The target is bacterial thioredoxin.

Target sequence: MTVHFNKEGFEKALATGQPVLVDFWAGWCGPCKMLAPTIEAIGEQYEGKAIVGKLDVDEEQELAIRYGVMSIPTVIFFKDGAEVERKVGVMPVQVYTDVLDKLG

Starting nanobody, numbered sequentially along the chain: AVQLQASGGGFVQPGGSLRLSCAASGFTFSDYNMGWFRQAPGKEREFVSYINRNSGRKYYEDSVKGRFTISRDNSKNTVYLQMNSLRAEDTATYYCAALKWQKYVNQRETYWGQGTQVTVSS

All structures and binding changes described here came from computational prediction, and none was measured.

## Variant 1: T110Q

Following T110Q in CDR3, the nanobody was predicted to bind less tightly, so the starting design remained the incumbent. T110 only grazed the target's M70, and glutamine did no more. The contacts do not explain the loss, though a longer, more flexible polar side chain had evidently found no new partner.

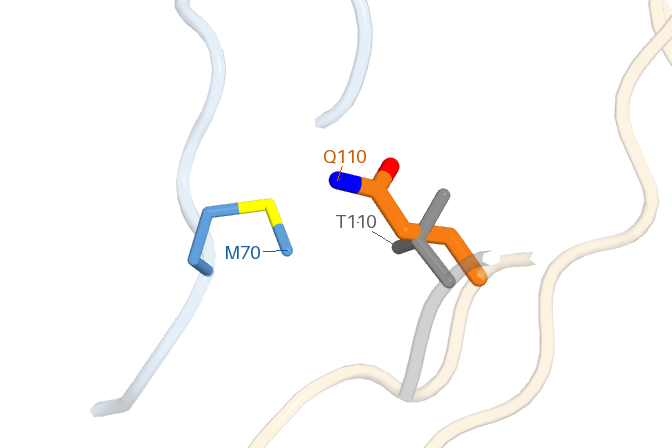
T110Q beside target M70, with the old side chain in gray, the new one in orange and the target in blue. Each close-up shows one of several predicted models, with close polar atoms joined by dashes; only those that persist from model to model count as bonds in the text.

## Variant 2: R108K

R108K in CDR3 was expected to lower affinity sharply and was discarded. R108 lay against target M70, paired its backbone with that residue's backbone, and donated a hydrogen bond to the main chain of target V69. With lysine, the complex could not be modelled reliably. Since the charge was preserved, the site probably depends on arginine's reach and its flat, hydrogen-bonding guanidinium group.

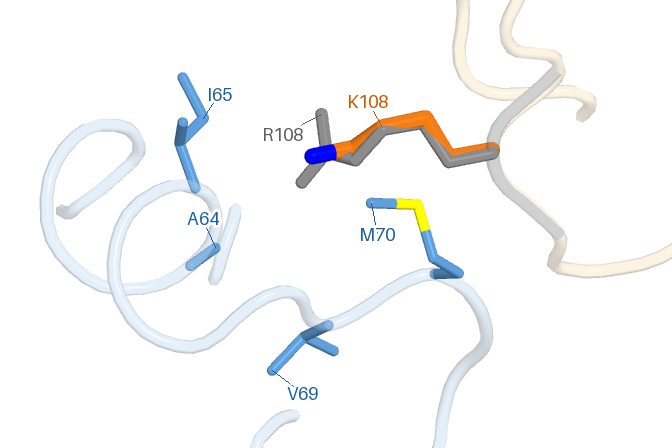
R108K with target residues A64, I65, V69 and M70.

## Variant 3: Y59M

In terms of predicted binding, Y59M in CDR2 was a large step backward from the incumbent. The tyrosine had rested against the target's E62, whereas the methionine variant had no dependable placement on the target. A flexible thioether may be a poor substitute for a rigid ring with a polar tip beside this charged helix.

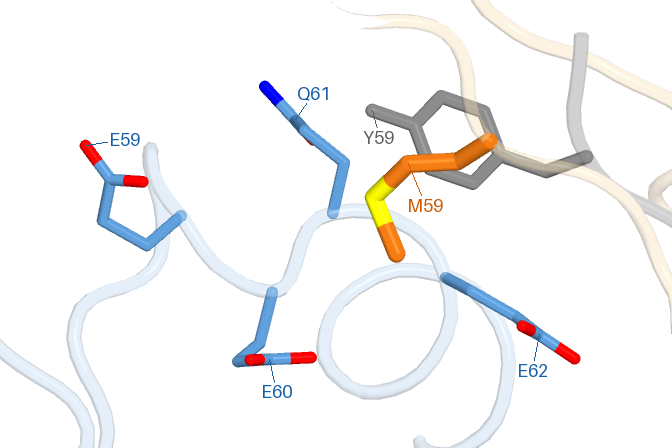
Y59M with target residues E59, E60, Q61 and E62.

## Variant 4: N52T+Q107T

With N52T in CDR2 and Q107T in CDR3, the binder was predicted to hold the target far less tightly, and neither mutation was kept. N52 had hydrogen-bonded to target Q61, while Q107 had brushed target M70 and S71. No convincing arrangement emerged for the double mutant. Threonine branches close to the backbone and could have lost an amide interaction or altered a loop's shape, but this pair alone could not assign the blame.

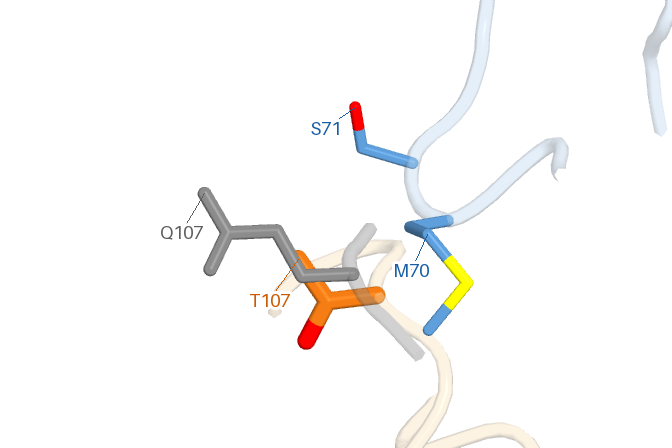
Q107T with target residues M70 and S71.

## Variant 5: W101Y

W101Y in CDR3 was expected to cost a great deal of affinity, and the tryptophan stayed. Its indole nestled among the target's W28, V57, M70, S71 and I72, a largely hydrophobic patch assembled from separate loops. Tyrosine left the binding mode uncertain. Aromatic character alone seemed insufficient, perhaps because the smaller ring covers less of the patch and brings a hydroxyl into nonpolar surroundings.

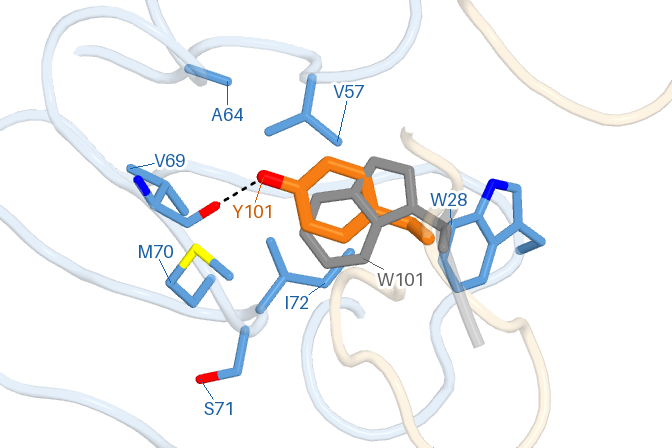
W101Y with target residues including W28, V57, M70, S71 and I72.

## Variant 6: Y104D

For modelled binding, Y104D in CDR3 was an improvement, and this variant became the incumbent. Neither the tyrosine nor the aspartate made a persistent contact with the target, so no direct interaction accounts for the gain. Replacing a bulky ring with a small, readily solvated carboxylate may have favored the bound shape of the loop, but that is conjecture.

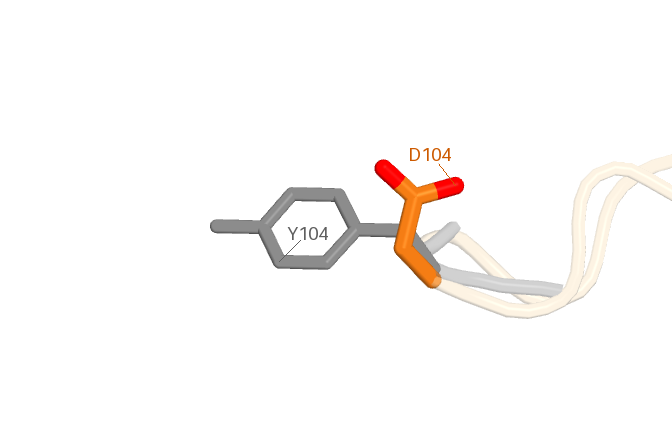
Y104D, with no target residue near enough to be drawn.

## Variant 7: Y59I

After Y59I was added to the Y104D design, the predicted binding weakened, and the mutation was dropped. In the incumbent, Y59 lay across both Q61 and E62 of the target, but isoleucine reached only E62. Elsewhere, the binder's framework residue F47 lost its contact with target E62, while binder E61 gained a salt bridge to target R66. The new ion pair apparently did not repay the reduced packing along the helix.

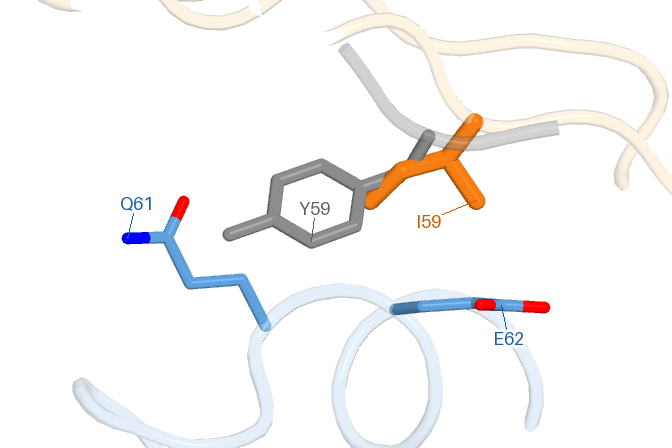
Y59I with target residues Q61 and E62.

## Variant 8: N106S+T110Q

N106S+T110Q, both in CDR3, was expected to leave affinity about the same and did not displace the incumbent. Serine retained the asparagine's main-chain hydrogen bond and packing with target I72 but gave up the contact with target C29. Position 110 still only skimmed target M70. Meanwhile, binder Q107 settled against target S71, and binder Y50 lost its hydrogen bond to target Q61.

A backbone bond needs no particular side chain, which may be why serine was tolerated. Because T110Q had been unfavorable alone, some compensation was possible, although the background had also changed.

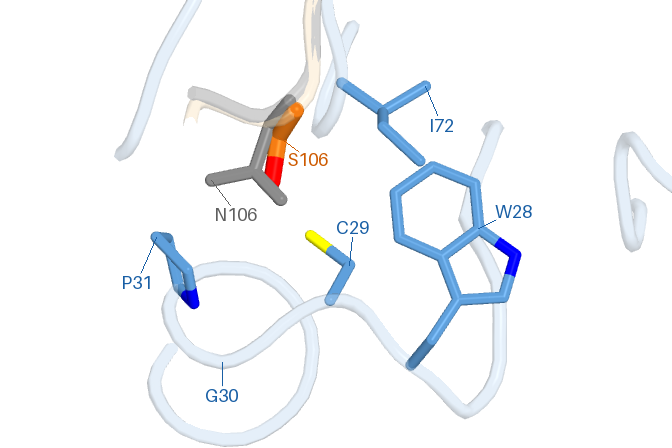
N106S with target residues W28, C29, G30, P31 and I72.

## Variant 9: Y59S+W101M

In computed binding, Y59S+W101M was a major setback relative to the incumbent. It removed both the CDR2 ring lying over target Q61 and E62 and the CDR3 indole filling the patch around target W28 and I72. The resulting complex was too uncertain to interpret. Methionine is hydrophobic but lacks a broad, rigid face, and serine offers little packing surface, so either mutation could have been responsible.

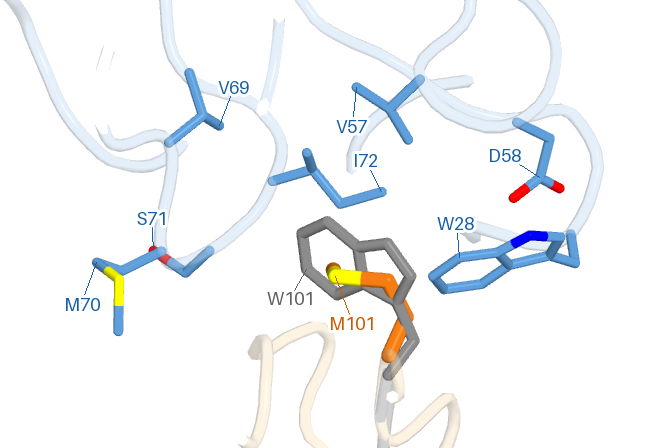
W101M with target residues including W28, V57, M70, S71 and I72.

## Variant 10: L99V+K103L

Following L99V+K103L in CDR3, the nanobody was predicted to bind much more weakly, and the pair was rejected. L99 had no lasting contact with the target, whereas K103 leaned on target W28. The mutant could not be placed with any assurance. A lysine can lay its methylenes along an indole while keeping its charge solvated, which branched leucine may not mimic. Equally, valine at 99 could have disturbed the base of the loop.

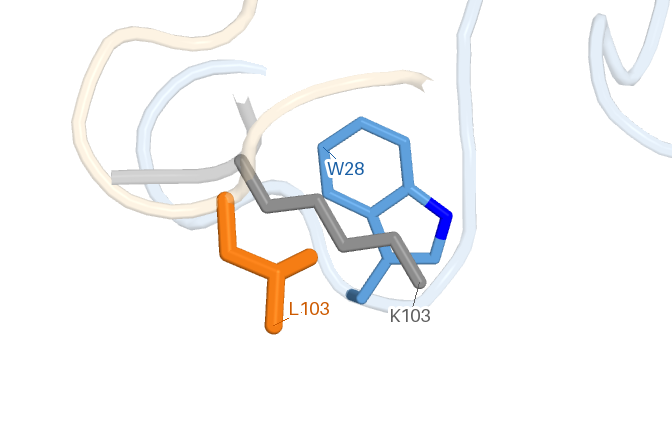
K103L beside target W28.

## Variant 11: W101D

W101D in the binder was expected to reduce affinity severely and was not retained. In place of the indole's extensive contact with target W28, V57 and the M70 to I72 segment, there was no trustworthy bound structure. Aspartate is small and costly to strip of water, making it a poor match for this patch. Taken with the tyrosine and methionine variants, the result suggested a need for tryptophan's size and shape as well as its hydrophobicity.

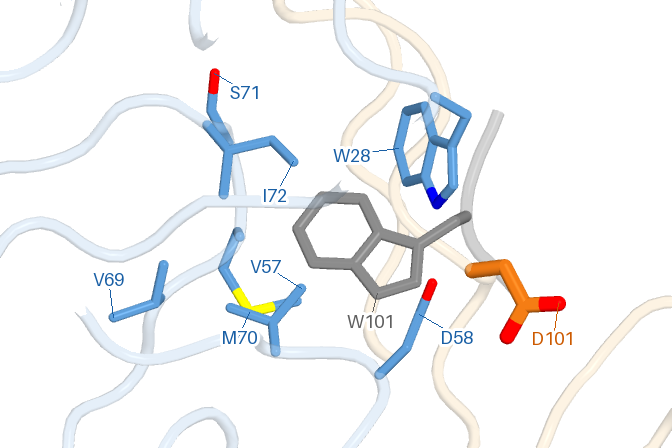
W101D with target residues including W28, V57, D58, M70 and I72.

## Variant 12: Y50G+R108F

As far as predicted binding went, Y50G+R108F fell far behind the incumbent. Y50 in CDR2 had hydrogen-bonded to target Q61 and pressed against both that residue and target I65, while R108 had secured the target backbone at V69 and M70. The mutant yielded no well-defined complex. Glycine removes the ring entirely, and phenylalanine cannot donate arginine's side-chain hydrogen bond. Both are plausible causes, and their effects were not separated.

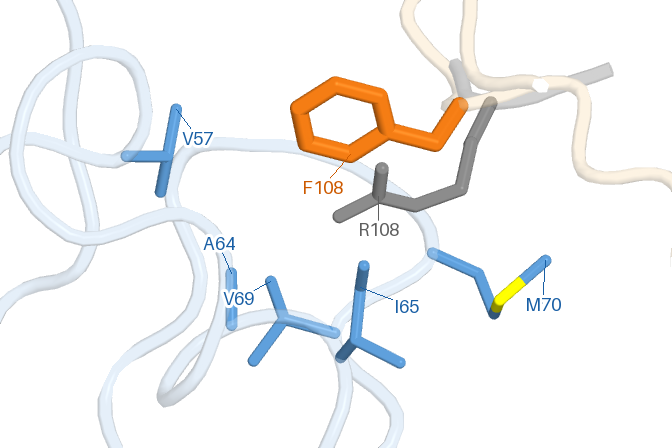
R108F with target residues V57, A64, I65, V69 and M70.

## Variant 13: R53D+Q102L

With R53D in CDR2 and Q102L in CDR3, the nanobody was predicted to bind more tightly, and both joined Y104D in the new incumbent. Neither position engaged the target consistently, before or after, so the contacts leave this gain unexplained. Position 53 adjoins the binder's N52, and 102 sits between its W101 and K103, so an indirect effect on these contact residues is conceivable, as is an effect of the charge reversal. Neither mutation can be credited individually.

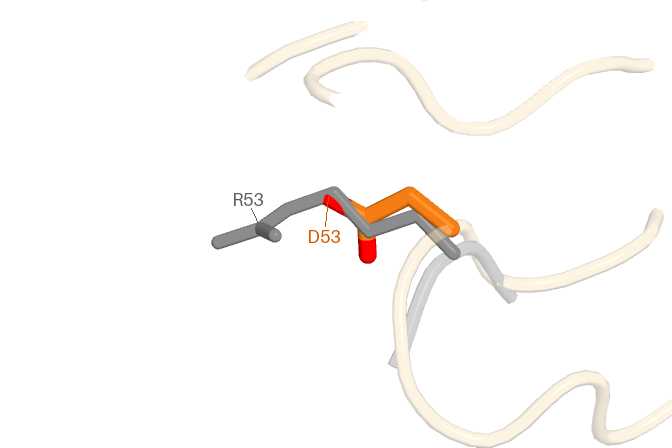
R53D, with no target residue close enough to appear.

## Variant 14: T110Q

T110Q, now alone on the new incumbent, was expected to lower affinity and was left out. This time the glutamine made fuller contact with target M70, which threonine had only grazed, yet the outcome matched that on the starting design. Ordering and partly desolvating a flexible amide beside a methionine may cost more than the contact returns.

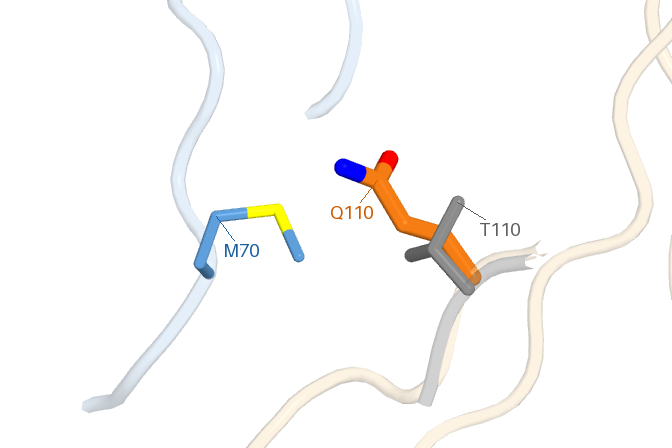
T110Q next to target M70.

## Variant 15: N52T+N106S

In terms of predicted binding, N52T+N106S was neither a clear gain nor a clear loss, and the incumbent stood. T52 lost the hydrogen bond to target Q61 and kept only a glancing contact. S106 gave up the asparagine's contacts with target W28 and C29 but preserved the backbone bond and packing at target I72.

Neither amide therefore appeared essential here. That cast some suspicion on Q107T in the earlier N52T+Q107T variant, although the different backgrounds prevent a firm conclusion.

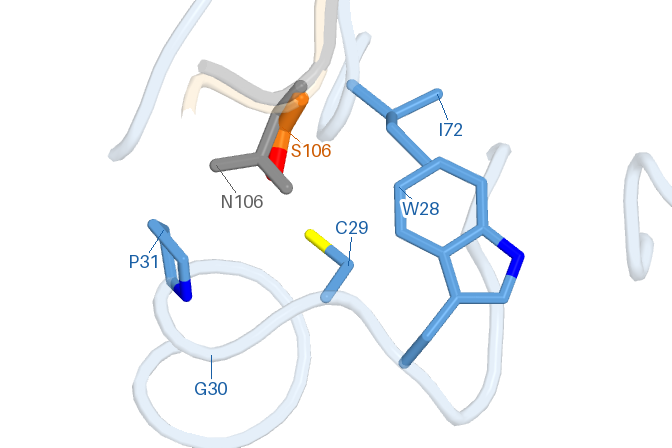
N106S alongside target residues W28, C29, G30, P31 and I72.

## Variant 16: Y59S+N106L

Following Y59S+N106L, the modelled binding was far weaker, and the incumbent was unchanged. Leucine at 106 kept the backbone bond to target I72 and the contacts with target W28, C29 and I72, and it also reached target P31. Serine at 59 still met target E62 but no longer Q61.

Every replacement of Y59 had accompanied a loss, and isoleucine had given up the same Q61 contact, so the missing ring is the likelier cause. Leucine was never tested alone, however, and may have contributed.

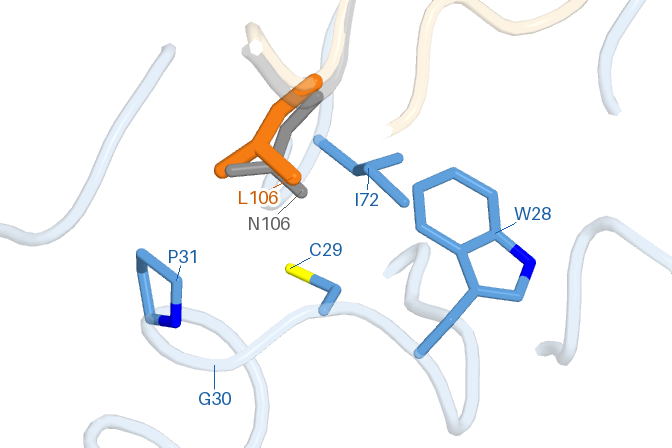
N106L with target residues W28, C29, G30, P31 and I72.

## Variant 17: L99Y

L99Y in CDR3 was expected to lower affinity greatly and was rejected. In the incumbent, L99 just brushed target I65, and tyrosine made a more substantial contact there. At the same time, binder N52 lost its hydrogen bond to target Q61, and binder Y59 came away from target E62. Binder D62 also ceased to lie near the like-charged target E62, but any relief was insufficient. The larger ring may have wedged against the helix and shifted CDR2 out of position.

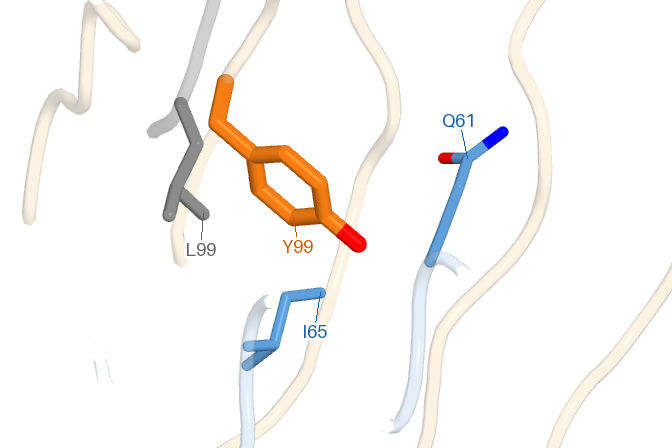
L99Y with target residues Q61 and I65.

## The final design

The best design overall was variant 13, carrying R53D+Q102L+Y104D. Its predicted binding was far better than that of the starting nanobody, although the interface was modelled with only moderate confidence.

Final sequence: AVQLQASGGGFVQPGGSLRLSCAASGFTFSDYNMGWFRQAPGKEREFVSYINDNSGRKYYEDSVKGRFTISRDNSKNTVYLQMNSLRAEDTATYYCAALKWLKDVNQRETYWGQGTQVTVSS

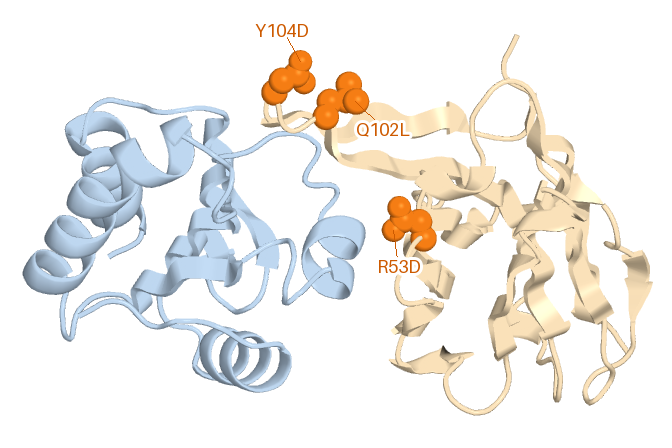
The final complex, with thioredoxin in pale blue, the nanobody in pale orange and the side chains of R53D, Q102L and Y104D as orange spheres.

## What this target wants from a binder

The predictions favor a CDR3 that combines broad hydrophobic packing with hydrogen bonds to the target's exposed backbone. Tryptophan at 101 covers the patch formed by target W28, V57, M70, S71 and I72. Arginine at 108 bonds to the main chain of target V69 and M70 while lying against target I65 and M70. Even conservative replacements of these binder residues fared very poorly. Position 106 supplies a backbone bond to target I72, with either asparagine or serine apparently acceptable, and binder K103 flanks target W28, though its contribution was never isolated.

Along the target helix bearing Q61, E62 and I65, the predictions favor an aromatic surface, provided by the binder's F37, F47, Y50 and Y59. The evidence is strongest for tyrosine at 59, since Y50 was changed only in a pair and the phenylalanines were never varied. The hydrogen bond from binder N52 appeared more dispensable.

The predictions argue against removing the tyrosine rings, putting a bulky aromatic at 99, or introducing glutamine alone at 110, and an added contact was no guarantee of a gain. The computed improvements all came from loop positions with no persistent target contact, so the favored binder keeps its contact residues intact and carries aspartates at 53 and 104 and leucine at 102 beside them.